Edits to a minibinder against a DUF4268 domain-containing protein

Target, a DUF4268 domain-containing protein from Eubacteriales: MFLFRKKEMDIAAAKQFWKWFVENEQWIIDNVSSNGVEVVWAIDAQIKPVFPYFKKELEFQLGFNHGIGKFFFFHFGNKNLISDAQKLDELMPESLRQRWSFVIEK

Starting binder, 74 residues: VNPNPKTIEEVLEAAEELFREYAERGFVGLEKFLRKLRRLLEEGASPEEEREAARRFRRLRRYLRRVEREFRRQ

Predicted structure:
């Protein structure tokens, strides 16, 4: 198996993204409705390095209602994003799964 | 909301309406898409950029409609 591929997810960045999400979860919940722009840009800064091969803008959406959070990831049919979004989901900490779903575009 | 916009101007108008509707219901996230559409309108989009924007809008709208139903039932 090749150790490096031209189109592959940065695993360290993916783990850092989830670590950041855990550390900032309460801030996200407290600000998603009132300061959504700030939340979106903070998430963008953390998730962009996960997919270094993807030169266009990553699209995502999130909401938190009645104690339930959903994070929607949009791949627009890009095969590398589809495969790698599944890997990012696999790296999601169990502690976050108690209140958050990572939902990949179908 | 126009479900099949074709020009950048039509896509932006539809996207702004959809985003405002969903922001009122606690959904956020498409600020980057709107910013890109505004830039394309101001600078002029190629036919390919215009078609890509329309395709992205239709996919986003479809998923947002599905998701909205699930959030309201909670």
């Amino acid at each position: 198996m090749f150790l490096f591929r031209k189109k592959e997810m940065d695993i360290a960045a993916a783990k850092q993204f989830w670590k950041w999400f855990v550390e900032n979860e309460q801030w996200i919940i407290d600000n998603v409705s009132s300061n959504g722009v700030e939340v979106v840009w903070a998430i963008d800064a953390q998730i962009k390095p996960v997919f270094p091969y993807f030169k266009k803008e990553l699209e995502f959406q999130l909401g938190f209602n009645h104690g339930i959070g959903k994070f929607f990831f949009f791949h627009f049919g890009n095969k590398n994003l589809i495969s790698d979004a599944q890997k990012l989901d696999e790296l999601m900490p169990e502690s976050l799964r108690q209140r958050w779903s990572f939902v990949i575009e179908k | 909301v126009n479900p099949n916009p074709k020009t950048i101007e039509e896509v932006l108008e539809a996207a702004e309406e959809l985003f405002r509707e969903y922001a009122e219901r606690g959904f956020v996230g498409l600020e980057k898409f709107l910013r890109k559409l505004r830039r394309l309108l101001e600078e002029g989009a190629s036919p390919e950029e215009e078609r890509e924007a329309a395709r992205r809008f239709r996919r986003l709208r479809r998923y947002l409609r599905r998701v909205e139903r699930e959030f309201r039932r909670q």

The site on the target has a helical side (V32, G36, V37, V40, W41, D44) and a stretch of strands (E59 to N65, I68, K70, F72, F74), bordered by loop residues such as E57, F76 and E105. In the starting binder, loop residue V28 makes a backbone hydrogen bond with target L62, helix 2 meets the helical side, and helix 3 lies across the strands. All structures and binding effects here come from computational prediction, not from laboratory measurement.

Each mutant is made from the parent sequence, meaning the best design so far, and is compared with it.

Let's talk about G29->L, which is predicted to hurt binding. In the binder's loop, G29 only brushes target V40, E59, F60 and Q61. With leucine there, the binder cannot be placed reliably, perhaps because the gap has no room for the side chain.

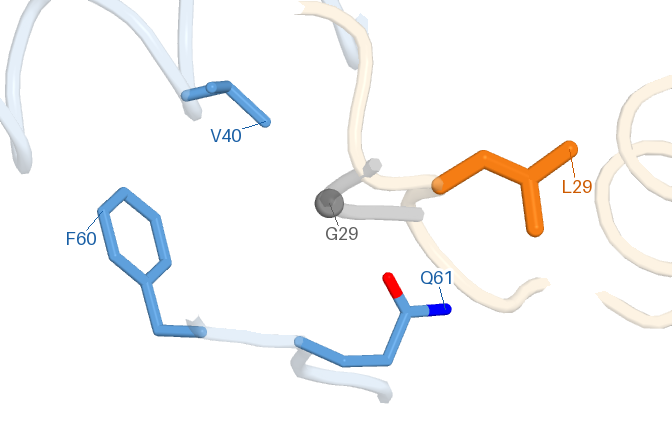
Binder G29->L, with the old residue in gray, the new in orange, and target V40, F60 and Q61 in blue. Only one of the repeated predictions is pictured each time, with dashes for its possible hydrogen bonds; a bond that most other predictions lack is treated as absent in the text.

G26->Q leaves the design a far weaker binder in the prediction. G26, in the same loop, grazes the target strand from L62 to N65, and the mutant has no convincing bound arrangement. Glycine can adopt backbone angles that other residues resist, and the loop may depend on that.

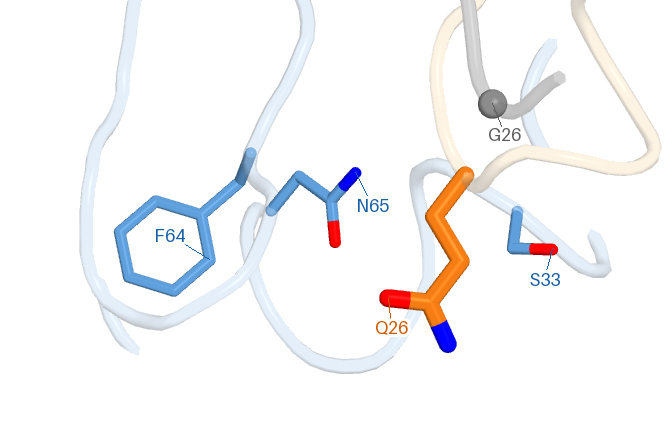
Binder G26->Q with target S33, F64 and N65.

For E31->P, the computed binding verdict is unfavorable. E31, in binder helix 2, rests against target V37 and V40, whereas the proline mutant's placement is uncertain. Proline may disturb the helix as well as giving up the glutamate's packing.

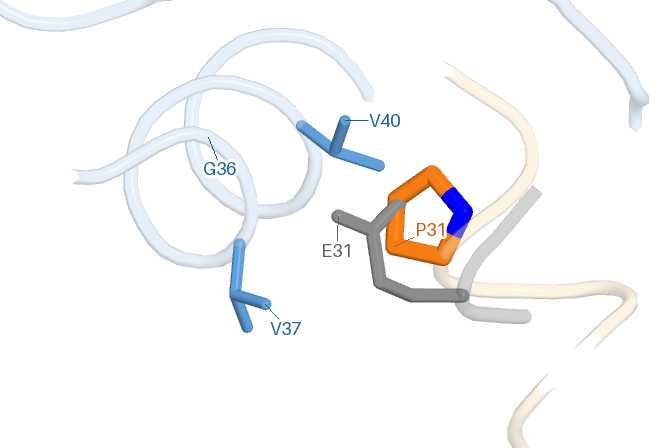
Binder E31->P with target G36, V37 and V40.

The predicted affinity of the G26->S mutant comes out far behind that of the parent sequence. The loop's light contact with the target strand again gives way to an unreliable complex. Serine is small, which suggests that even a modest side chain is unwelcome here.

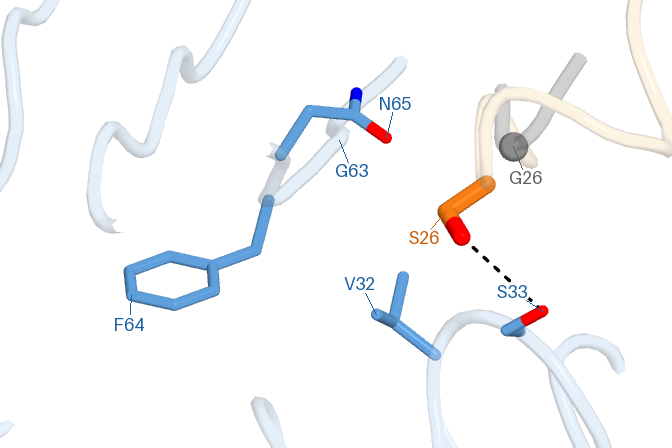
Binder G26->S with target V32, S33, G63, F64 and N65.

The short version for G26->Y: worse binding is expected. Tyrosine in place of the glycine beside target L62 to N65 also leaves the binding mode unresolved. It costs less than serine or glutamine, so losing glycine probably matters more than the size of its replacement. The starting design remains the parent sequence.

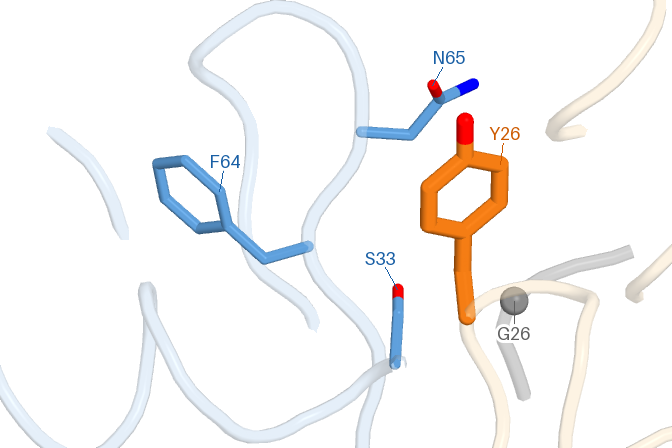
Binder G26->Y with target S33, F64 and N65.

Consider F27->L, which is predicted to help binding greatly. In the binder's loop, F27 only skims target Q61, L62 and G63, while leucine settles against target F72. Binder L60 also picks up target E59 and binder Q74 picks up target K70, though binder V28 loses target V32. The smaller, branched side chain may let the binder seat better on the strands. This mutant becomes the parent sequence.

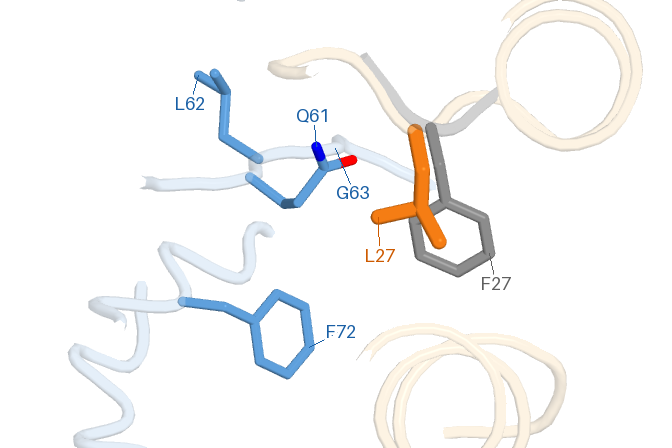
Binder F27->L with target Q61, L62, G63 and F72.

R59->L leaves the design about as good a binder as before, as modelled. In helix 3, R59 lies against target F76 and hydrogen-bonds to its backbone. Leucine keeps only the packing, and binder V28 regains target V32. The hydrogen bond appears dispensable, but the edit is not kept.

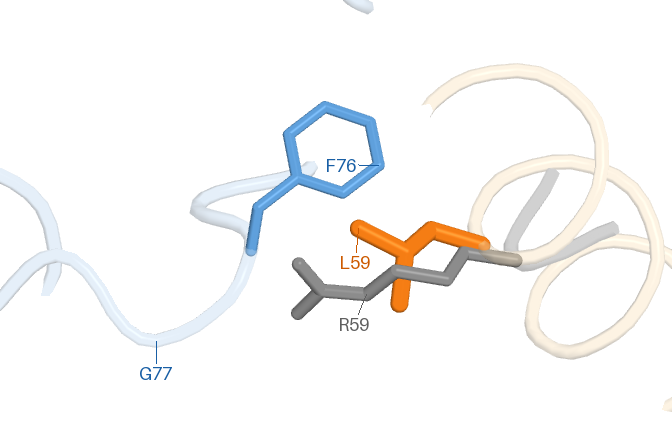
Binder R59->L with target F76 and G77.

Looking at L64->N, the predicted verdict is unfavorable. L64, in helix 3, leans on target Q61, but the polar asparagine holds no lasting contact. Binder E31 loses target V40 and binder L60 loses target E59. New contacts elsewhere, including binder Y22 on target Q61, apparently do not compensate, and the leucine stays.

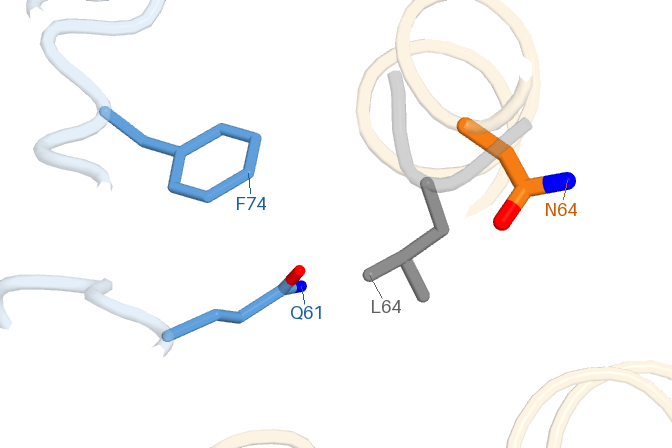
Binder L64->N with target Q61 and F74.

Set against the parent sequence, the computed affinity of F71->A falls far behind. F71, late in helix 3, covers target G63, F64, N65 and K70. Alanine reaches none of them steadily, and binder L27 loses target F72. Having no side chain, target G63 probably leaves a flat, open patch that suits an aromatic ring. The edit is dropped.

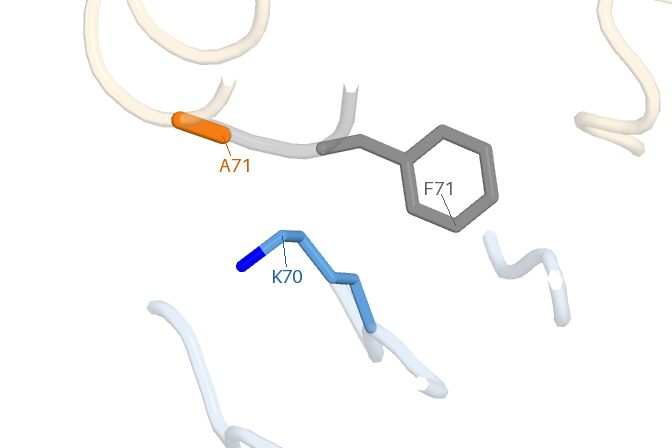
Binder F71->A with target K70, the old binder laid onto the new pose.

In short, F71->W is expected to bind better. Tryptophan retains the phenylalanine's contacts and extends to target F72, so the larger ring plausibly fills the patch more completely. Binder V28 also regains target V32, and binder R56 gains packing with target E59 and a hydrogen bond to the backbone of target E57. W71 joins L27 in the parent sequence.

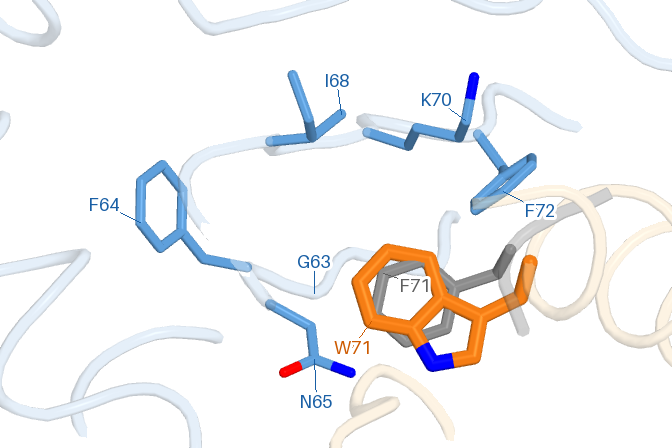
Binder F71->W with target G63, F64, N65, I68, K70 and F72.

Let's turn to Y63->P, which is predicted to help binding. Y63, in helix 3, touches target F74, F76, E105 and K106, and hydrogen-bonds to target H75 and the F76 backbone. Proline keeps only F74 and E105. Among other shifts, binder E31 gains target G36, and binder R56 trades its recently gained contacts for packing against target E57. The contacts do not explain the improvement, although proline can bend a helix and might adjust its fit. The edit is carried forward.

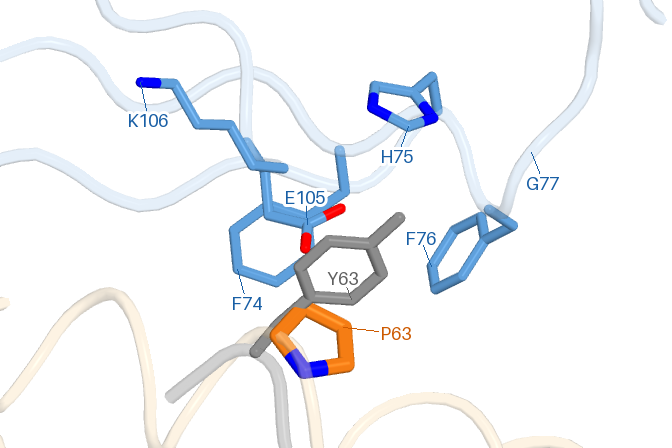
Binder Y63->P with target F74, H75, F76, E105 and K106.

V28->F leaves predicted binding about equally good. The loop valine nestles among target V32, G36, V40 and L62, while phenylalanine lies against target V32 and S33. Binder L27 recovers a lapsed contact with target F72, but binder K32 loses target V40 and its bond to the backbone of target L58. Both residues keep the backbone hydrogen bond with target L62, which may explain the tolerance. The parent sequence retains valine.

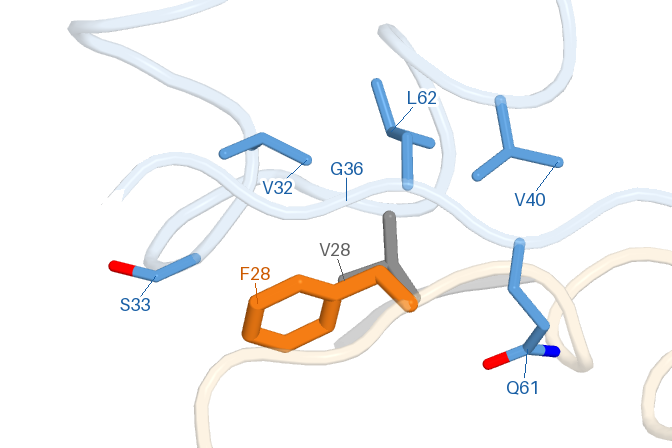
Binder V28->F with target V32, S33, G36, V40 and L62.

For P63->M, the modelled binding verdict is unfavorable. Methionine keeps proline's contacts with target F74 and E105 and adds F76, while binder R56 returns to its earlier arrangement and binder E31 loses target G36. Methionine and tyrosine both touch more of the target yet fare worse, suggesting that proline's compactness or backbone shape is what counts. Proline stays.

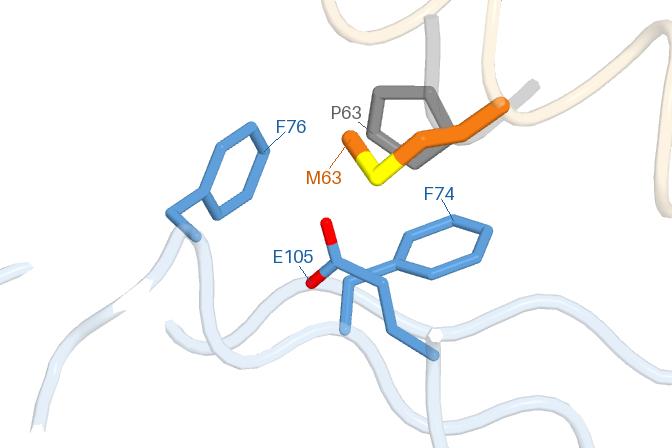
Binder P63->M with target F74, F76 and E105.

The expected affinity of the R59->S mutant comes out roughly even with the parent sequence. Serine still touches target F76 and removes a positive charge from beside target K56. Binder R56 gains target F76 and swaps packing for a backbone hydrogen bond at target E57. The like-charge pairing seems to cost little, and the edit is not kept.

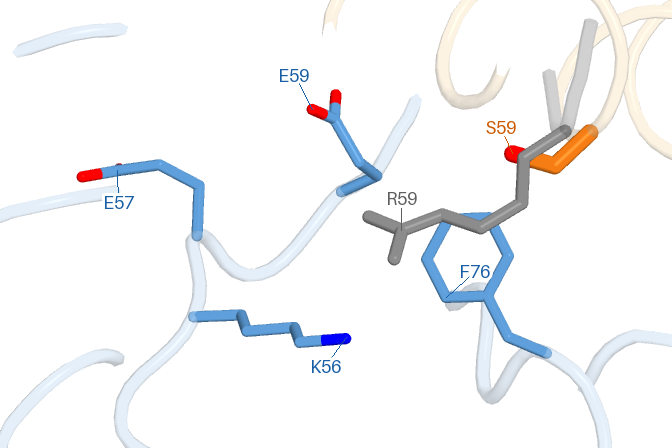
Binder R59->S with target K56, E57, E59 and F76.

The short version for W71->F: far worse binding is predicted. Phenylalanine still covers target G63, F64, N65 and K70 but falls short of F72. Binder L60 also loses target F74 and F76, and binder E31 loses target V40, so the larger ring may steady the wider interface. Tryptophan stays.

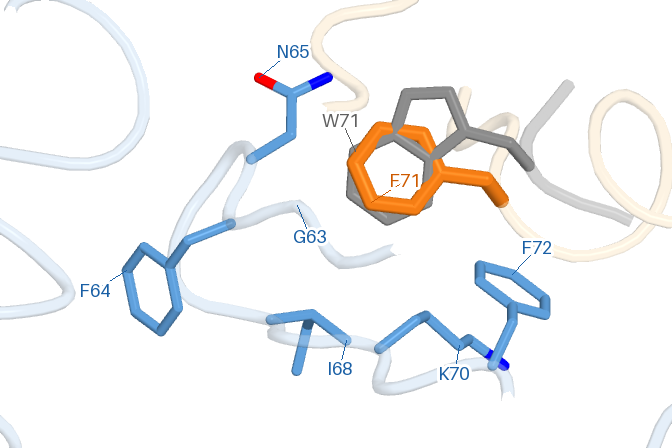
Binder W71->F with target G63, F64, N65, I68, K70 and F72.

Take E70->D, which makes little difference to predicted binding. Either acid at this helix 3 position forms a salt bridge with target K70 and touches target F72. Aspartate also packs against that lysine, while binder Q74 loses contact with it. Length seems unimportant when the charge is preserved, and the parent sequence is unchanged.

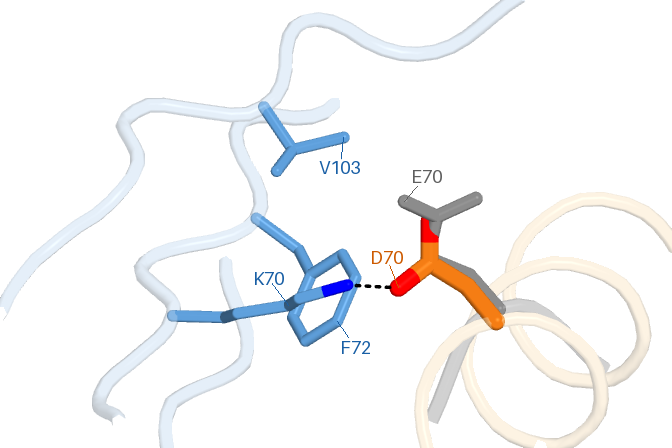
Binder E70->D with target K70, F72 and V103.

The best design carries F27->L, Y63->P and F71->W, has a confidently modelled interface, and is predicted to bind far better than the start: VNPNPKTIEEVLEAAEELFREYAERGLVGLEKFLRKLRRLLEEGASPEEEREAARRFRRLRRPLRRVEREWRRQ

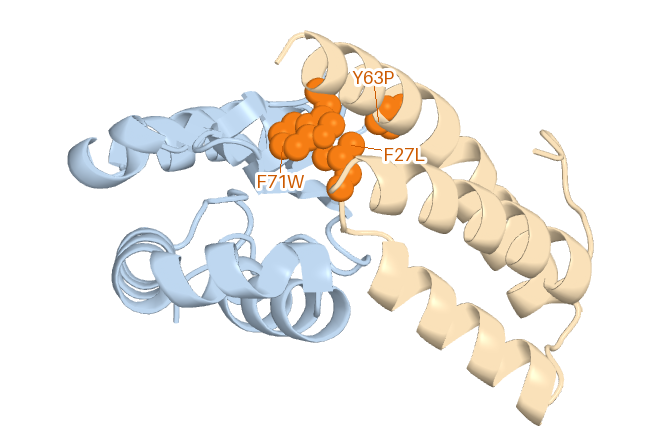
The whole final complex, with the target in pale blue, the binder in pale orange, and side chains that differ from the start as orange spheres.

Against this target, the predictions favor a large aromatic side chain at binder position 71, with tryptophan spanning target G63 to N65, K70 and F72. Along the rest of helix 3, they prefer proline to tyrosine or methionine at 63, and leucine to asparagine at 64. Binder L60 and V67, never edited, add hydrophobic packing around target F74. Position 70 accepts either acid opposite target K70, and position 59 tolerates arginine, leucine or serine.

In the binder's loop, the predictions favor glycine at 26 and 29, leucine over phenylalanine at 27, and valine or phenylalanine at 28 with its backbone bonded to target L62. On helix 2, E31 packs against the target's helical side, and the untested K32 forms salt bridges with target D44 and E57. The changes they argue against are replacing the loop glycines, putting proline at 31, making 64 a small polar residue, and shrinking the ring at 71.